Scientist: The target is a MerR family transcriptional regulator from Desulfarculus baarsii.

Target sequence: MKKQLGRPRPMAEETSTTVSYYTVAQVAAMTGVAASAIRYYDQQFEDYLALTRGPGRRRLFDDAAVARLRELRSLLTEQGLSVRQARQRLANAEHANPPADRLAAMEDKITSLEEQVRELRTIQARTLALVDRLAKGRP

Starting binder: PSDEEKMQTAIDLVIRAMMYPQGSEEAKQLSEEARSYLENNGSKFVDDFDAFLKEVEEHAEDEEGEESVFGRALERLMDKVRENQ

Co-folded model of the target and the binder:
Amino acid sequence: MKKQLGRPRPMAEETSTTVSYYTVAQVAAMTGVAASAIRYYDQQFEDYLALTRGPGRRRLFDDAAVARLRELRSLLTEQGLSVRQARQRLANAEHANPPADRLAAMEDKITSLEEQVRELRTIQARTLALVDRLAKGRP
Amino acid sequence: PSDEEKMQTAIDLVIRAMMYPQGSEEAKQLSEEARSYLENNGSKFVDDFDAFLKEVEEHAEDEEGEESVFGRALERLMDKVRENQ
Repeated sequence: MKKQLGRPRPMAEETSTTVSYYTVAQVAAMTGVAASAIRYYDQQFEDYLALTRGPGRRRLFDDAAVARLRELRSLLTEQGLSVRQARQRLANAEHANPPADRLAAMEDKITSLEEQVRELRTIQARTLALVDRLAKGRP
Repeated sequence: PSDEEKMQTAIDLVIRAMMYPQGSEEAKQLSEEARSYLENNGSKFVDDFDAFLKEVEEHAEDEEGEESVFGRALERLMDKVRENQ
């Protein structure tokens, strides 16, 4: 018997510039994974998914958690791993790519973006100065 | 393979099926494959597996807080298999 996932809900209305959180129902709509399956996988992979808990102990996914769920889906569907095998594979990957290295890479990207913003502000200042010179200096 | 090992194999297929949209061809094929595996391998728990699937489907839309209906139903199924194999 065909069953629709829980009522589709729109994603959070705001596309925040910081962190967006999604409910289980929203993640189910985004990924096609049943809500009951998502809850089961959180129980089996709690350390890997590391979800935030909101009001009423509601599971909340950030974008990174959604990405981890998609990776888990790939392990279970495309690679055909059992839950045990997937847990072992993910544990090995964490040891090979520790969080500190990821933070350092993100810090480098932030620094690069800050330099680009500074450069753009310099260009903007020069452009405004040029416009000002043209308005005043034109015969 | 023991009855528990056979059931675990079928459950791994159901777990994979749940990664697809409910009612999709992929989910239906995997669930059917799981059931056929149990039948073809002489499992005496095929009726229990069918009841498990029915329970999971009937409660797929139920909001029982943040508990997993699938996980609870699975535990009951596996306990029965272990006790009666």

Colleague: All structures and outcomes here are computed, so real binding may differ.

Scientist: Would I15P/M19N/E58Q be a step backward for this binder?

Colleague: Yes, predicted binding worsens greatly, and the starting design remains our template. In the binder's first helix, I15 rests against target Y40, Y41 and V83, and M19 against target V33, Y41, L72, R73 and T77. Binder E58, in the third helix, has no stable contact. The variant has no reliable pose, but proline probably disrupts the helix, and asparagine is short and polar for M19's largely hydrophobic site.

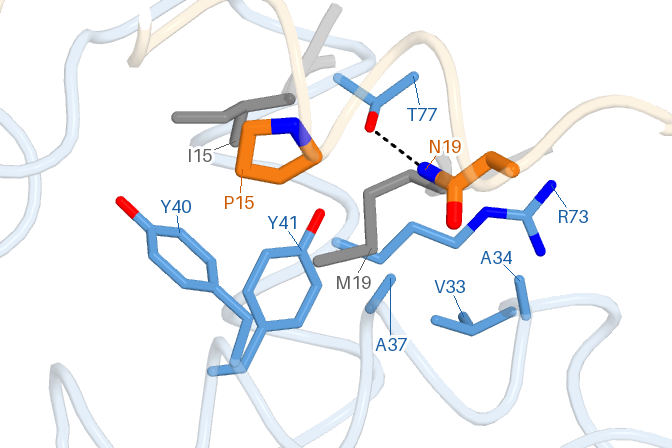
Binder swaps I15P and M19N near target V33, Y40 and Y41, with old side chains gray, new ones orange and target residues blue. Dashes in these pictures mark polar contacts in a single prediction; the text goes by what most predictions agree on, which may be fewer bonds.

Scientist: Should I prioritize E63S/E66S when choosing which binders to make?

Colleague: No, deprioritize it; expected binding falls. Both positions lie in a binder loop. E63 has no lasting contact, but E66 forms salt bridges with target R39 and R59 and lies against R57 and R58. The variant's placement is uncertain, though serine lacks the charge and reach to pair with those arginines.

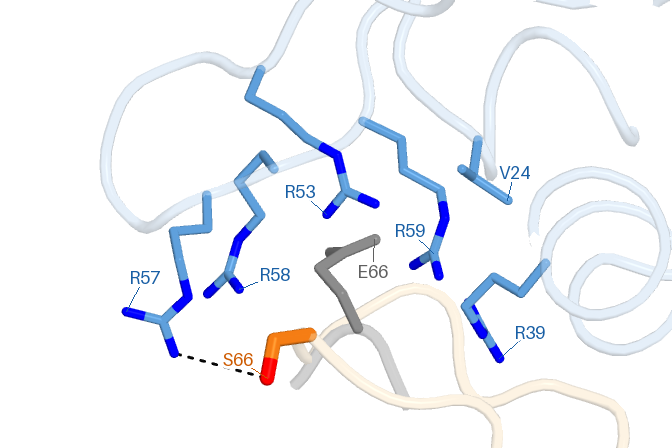
Binder swap E66S with target R39, R57, R58 and R59.

Scientist: Does M18I/E58P/F70Y favour binding or disfavour it?

Colleague: It strongly disfavours it in the prediction, with no dependable pose. Binder M18, in the first helix, touches target A37, and F70, in the fourth, leans on target Y40. Branching at 18 or a hydroxyl at 70 might fit poorly, and proline could break the third helix. I can't separate these effects.

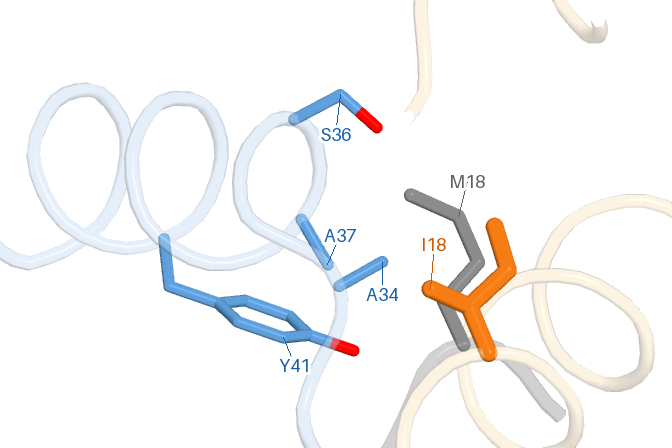
Binder swap M18I near target A37 and Y41, with the variant overlaid on the template's pose.

Scientist: Would E61L/E66W set the binder back?

Colleague: Yes, modelled binding drops sharply, and no clear pose emerges. Binder E61 is a loop residue without a regular partner. Tryptophan at 66 puts a bulky neutral ring where an acid meets the target's arginines, which seems the likelier cost.

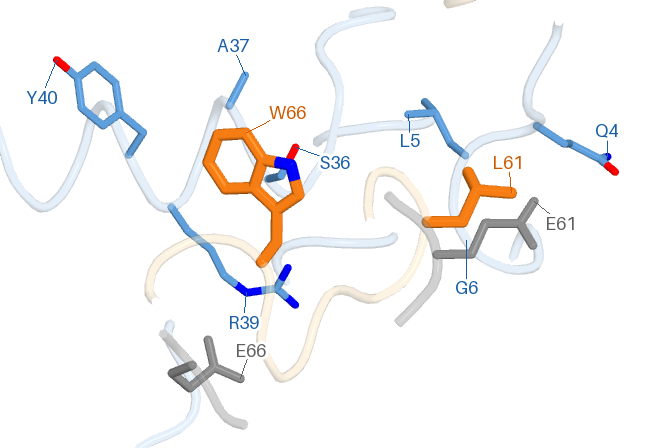
Binder swaps E61L and E66W near target S36, R39 and Y40, with the variant overlaid on the template's pose.

Scientist: Is E57D/E58R/E66M one to prioritize?

Colleague: No, predicted binding falls a long way. Binder E57 and E58, in the third helix, have no consistent target contacts. Methionine at 66 has length but no charge, and arginine at 58 adds positive charge to a binder facing a basic patch. Either could hurt, but the pose is too uncertain to tell.

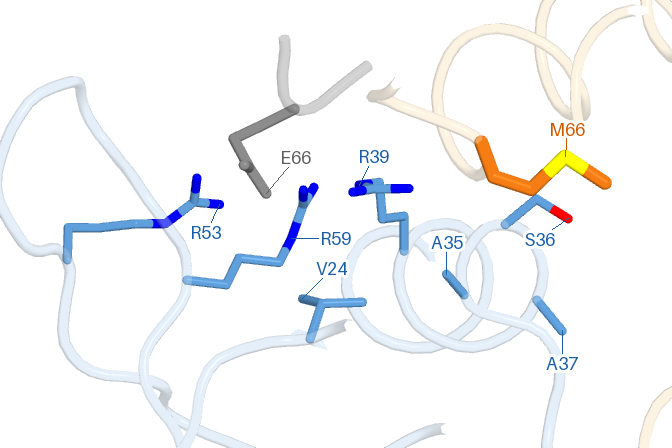
Binder swap E66M near target R39, R53 and R59, with the variant overlaid on the template's pose.

Scientist: Does M18D/Y20T/G71L help binding or hinder it?

Colleague: It is expected to hinder it, and the binder has no settled placement. Aspartate replaces M18's nonpolar contact with target A37 with a charge. Threonine shortens binder Y20, which rests on target T77 from just past the first helix. Leucine might crowd the fourth helix, where binder G71 grazes target Y40.

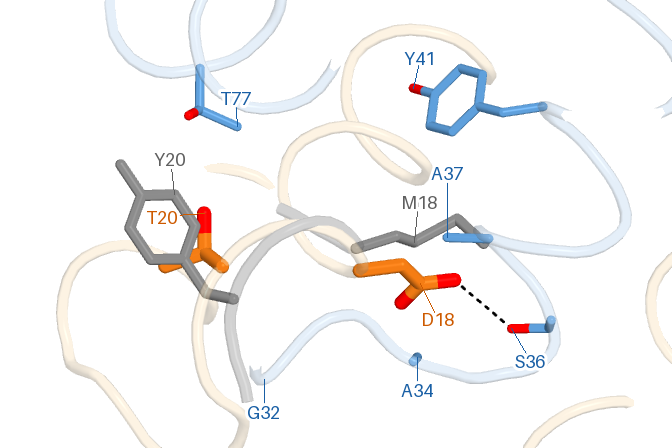
Binder swaps M18D and Y20T near target A37, Y41 and T77.

Scientist: Would G23Y/E66Y be a step backward?

Colleague: Yes, a large one in the prediction, without a trustworthy pose. Binder G23 has no stable contact, though glycine may help its loop turn. Small, aliphatic and aromatic replacements for binder E66 have now all accompanied losses. That suggests its charge matters, although each came with other swaps.

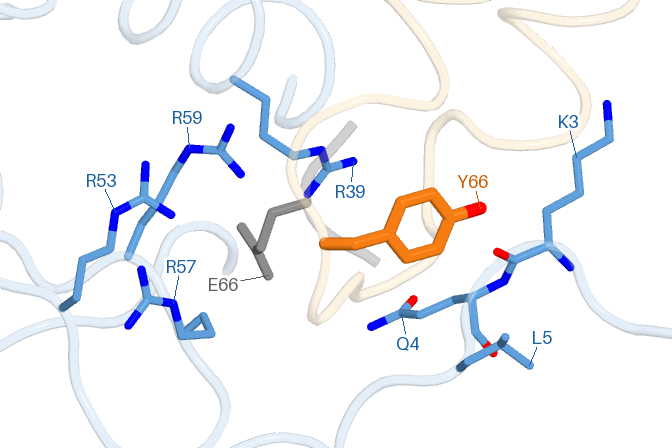
Binder swap E66Y with target R39, R57 and R59.

Scientist: Should Y20F/G65M be high on my list?

Colleague: No, computed binding falls steeply. Binder position 20, beside target T77, loses only a hydroxyl. Binder G65 brushes target R39 right next to E66, so methionine might restrict the shape of that loop. With no reliable pose, that remains a guess.

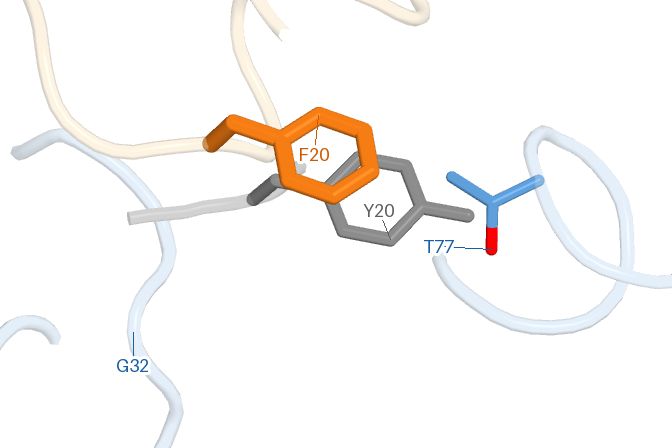
Binder swap Y20F with target G32 and T77.

Scientist: Does D3E/I15E/S31T favour binding or disfavour it?

Colleague: It strongly favours predicted binding and becomes the template. Binder E15 keeps isoleucine's packing against target Y40 and V83 and its backbone hydrogen bond to Y41. It gives up packing on Y41 but adds a hydrogen bond to Y40. Glutamate seems suited here because its stem can pack while its tip accepts a bond from the tyrosine hydroxyl.

Elsewhere, binder M18 reaches target Y40, and the backbones of binder A60 and F70 bond to target S36, while binder M19 leaves T77. Positions 3 and 31, in the binder's first and second helices, have no steady contact before or after. E15 is therefore the likeliest contributor, though it isn't tested alone.

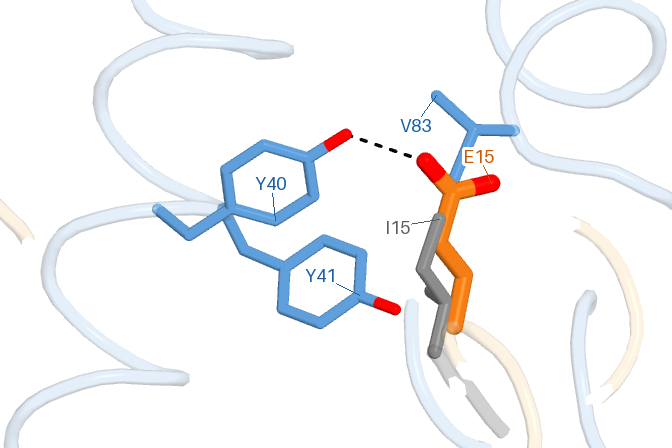
Binder swap I15E with target Y40, Y41 and V83.

Scientist: Would M19F/H59E be a step backward from there?

Colleague: Yes, predicted binding worsens. Binder F19 keeps methionine's contacts with target Y41, L72, R73 and L76, adding V33, L69 and a backbone bond to R73. In the binder's third helix, H59E loses a faint touch on target S36. Binder A60 loses its bond to S36, and E66 trades its salt bridge with target R59 for one with R57, while binder E64 pairs with target R58. Perhaps the added packing comes at the expense of how the loop sits.

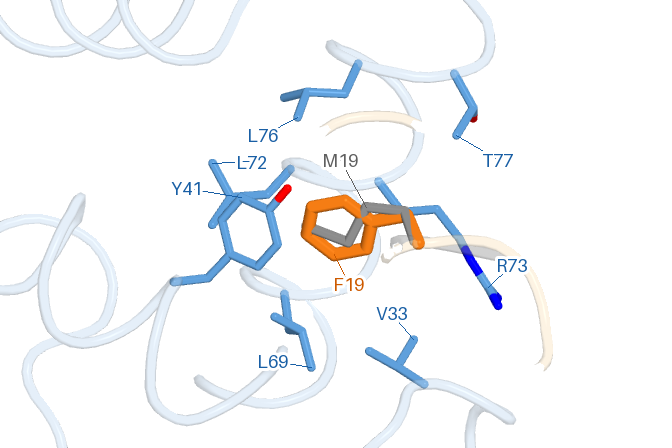
Binder swap M19F with target V33, Y41, L69, L72, R73 and L76.

Scientist: Should I prioritize E15M/Y20M?

Colleague: No, expected binding falls substantially. Binder M15 still packs against target Y40 and V83, but the hydrogen bond to Y40 is gone. Binder M20 touches target T77, as tyrosine does. Binder Q22 gains contacts with target G32 and A34, yet M18's contact with Y40 and the A60 and F70 bonds to S36 disappear. Those came with E15, which supports a role for its carboxylate, though Y20M may share the blame.

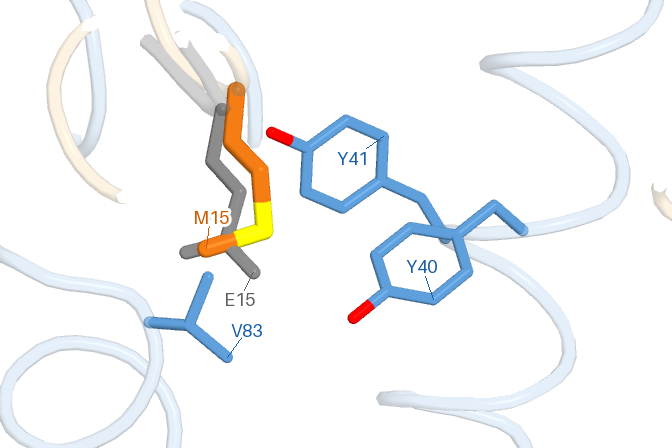
Binder swap E15M with target Y40, Y41 and V83.

Scientist: Is V56A/R72N favourable for binding or unfavourable?

Colleague: Favourable in the prediction, so it is the new template. These positions, in the binder's third and fourth helices, have no persistent target contact before or after. Binder M19 shifts from target L76 to V33, S68 leaves target Y40, and F70 loses its bond to target S36. The contacts don't explain the gain. Alanine's helix preference or the removal of a positive charge might contribute.

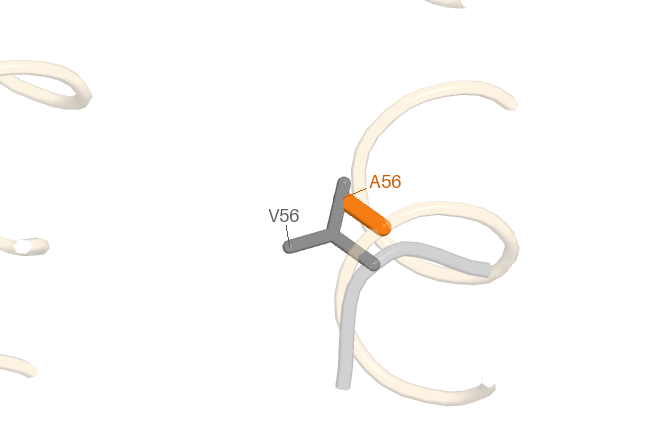
Binder swap V56A, with no target residue near enough to show.

Scientist: Would D62E/E63L/F70W set us back?

Colleague: Yes, modelled binding worsens. In the binder's loop, E62 keeps aspartate's backbone bond to target R39, but L63 loses glutamate's contact with target A25. Binder W70 lies against target Y40, as phenylalanine does. Binder M18 and M19 pick up target Y41 and L76, respectively, while E66 loses a hydrogen bond to the backbone of target R59. A loosened loop could account for the decline.

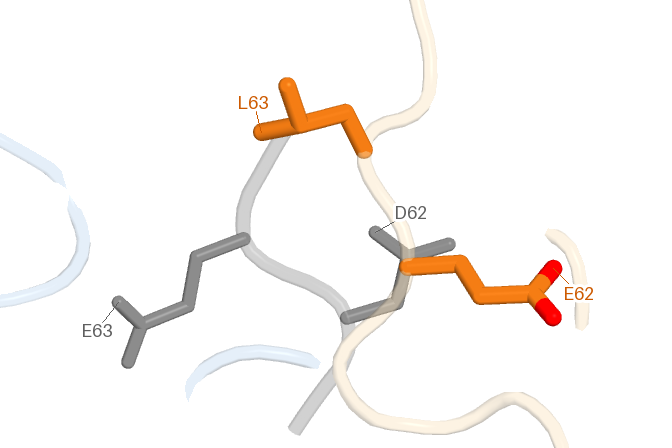
Binder swaps D62E and E63L, with the template overlaid on the new pose and no target residue near enough to show.

Scientist: Does M18Y/A60Y/G71I deserve priority?

Colleague: No, predicted binding drops heavily, and the pose becomes unreliable. In the template, binder M18 fits against target A37 and Y40, A60 bonds backbone to backbone with target S36, and G71 skims target Y40 and Q43. Each swap adds bulk near the same target helix, so crowding is plausible.

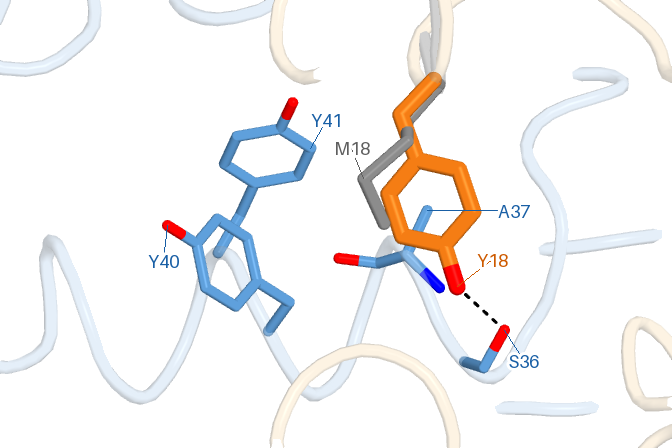
Binder swap M18Y with target S36, A37, Y40 and Y41.

Scientist: Does R16K/M19F/A56V favour binding or disfavour it?

Colleague: It is computed to disfavour it strongly. Binder R16, in the first helix, hydrogen bonds to the backbones of target L76 and G80 and touches T77. Lysine still packs on L76 and G80 but loses those bonds and the T77 contact, suggesting that arginine's broad donor group matters beyond its charge. Binder F19 adds target L69 and L76, and M18 and S68 gain contacts too, without rescuing the design. Restored V56 has no steady contact, but it undoes part of the earlier gain's swaps.

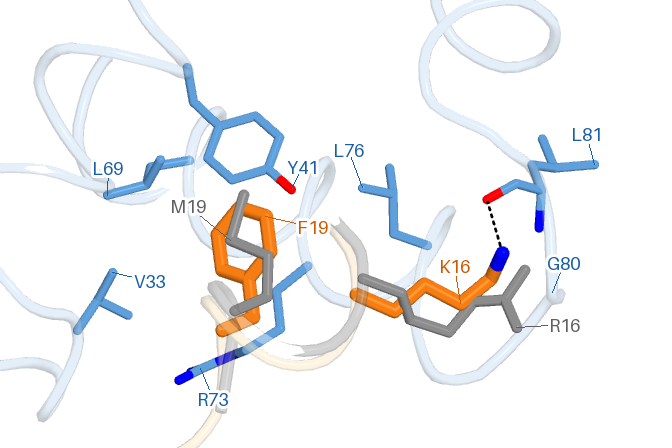
Binder swaps R16K and M19F with target Y41, L69, R73, L76 and G80.

Scientist: Would Q8E/M19F/E63D be a step backward?

Colleague: Yes, expected binding worsens greatly. In the binder's first helix, Q8E loses a glancing contact with target R84, and F19 again adds target L69 and L76. Binder D63 exchanges packing on target A25 for a backbone bond to R39. Binder E66 gains a salt bridge with target R53, but loses its packing on R58 and its side-chain bonds to R59. Losing that grip may outweigh the extra packing.

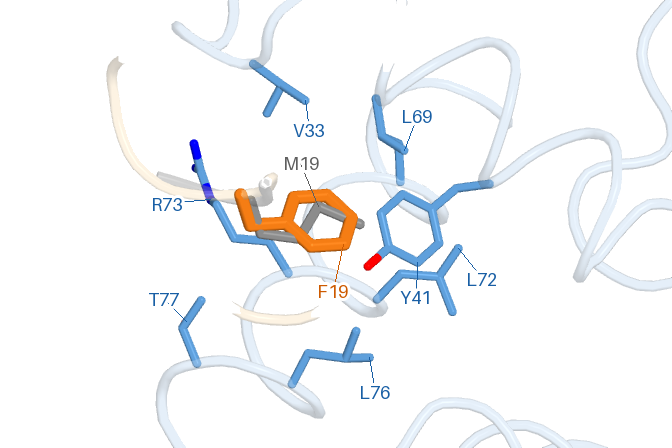
Binder swap M19F with target V33, Y41, L69, L72, R73 and L76.

Scientist: Which design is best overall?

Colleague: The template carrying D3E/I15E/S31T/V56A/R72N. It is predicted to bind far better than the start, with a confidently modelled interface.

Final binder: PSEEEKMQTAIDLVERAMMYPQGSEEAKQLTEEARSYLENNGSKFVDDFDAFLKEAEEHAEDEEGEESVFGNALERLMDKVRENQ

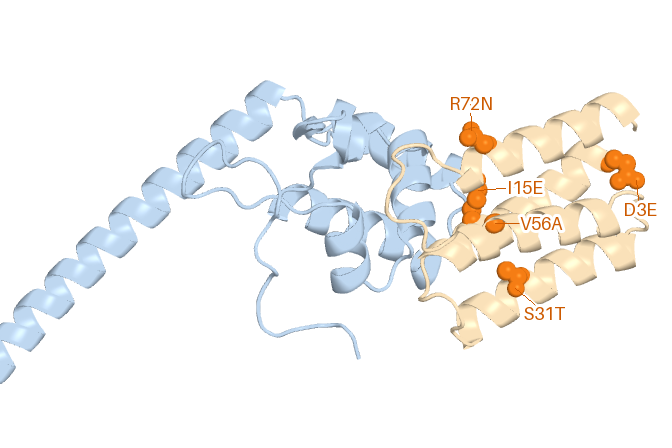
The whole final complex, with the target pale blue, the binder pale orange and side chains that differ from the start as orange spheres.

Scientist: What does this target want from a binder?

Colleague: In the binder's first helix, the predictions favour glutamate at 15 to bond with target Y40, arginine at 16 for the backbones of target L76 and G80, and flexible methionines at 18 and 19 against the surface around target A37 and Y41. Binder D12 and Y20 flank these, touching target S82 and T77. In the loop, they favour glutamate at 66 paired with target R59, glutamate at 63 against A25, and a backbone that can bond to target S36 and R39. Binder F70 and L74 supply hydrophobic packing on target Y40.

They argue against helix prolines, neutral residues at 66, and bulk at 60, 65 or 71. Phenylalanine at 19 makes more contacts, yet every design carrying it is predicted to bind worse. Since the swaps all come in groups, each single-position preference is an inference.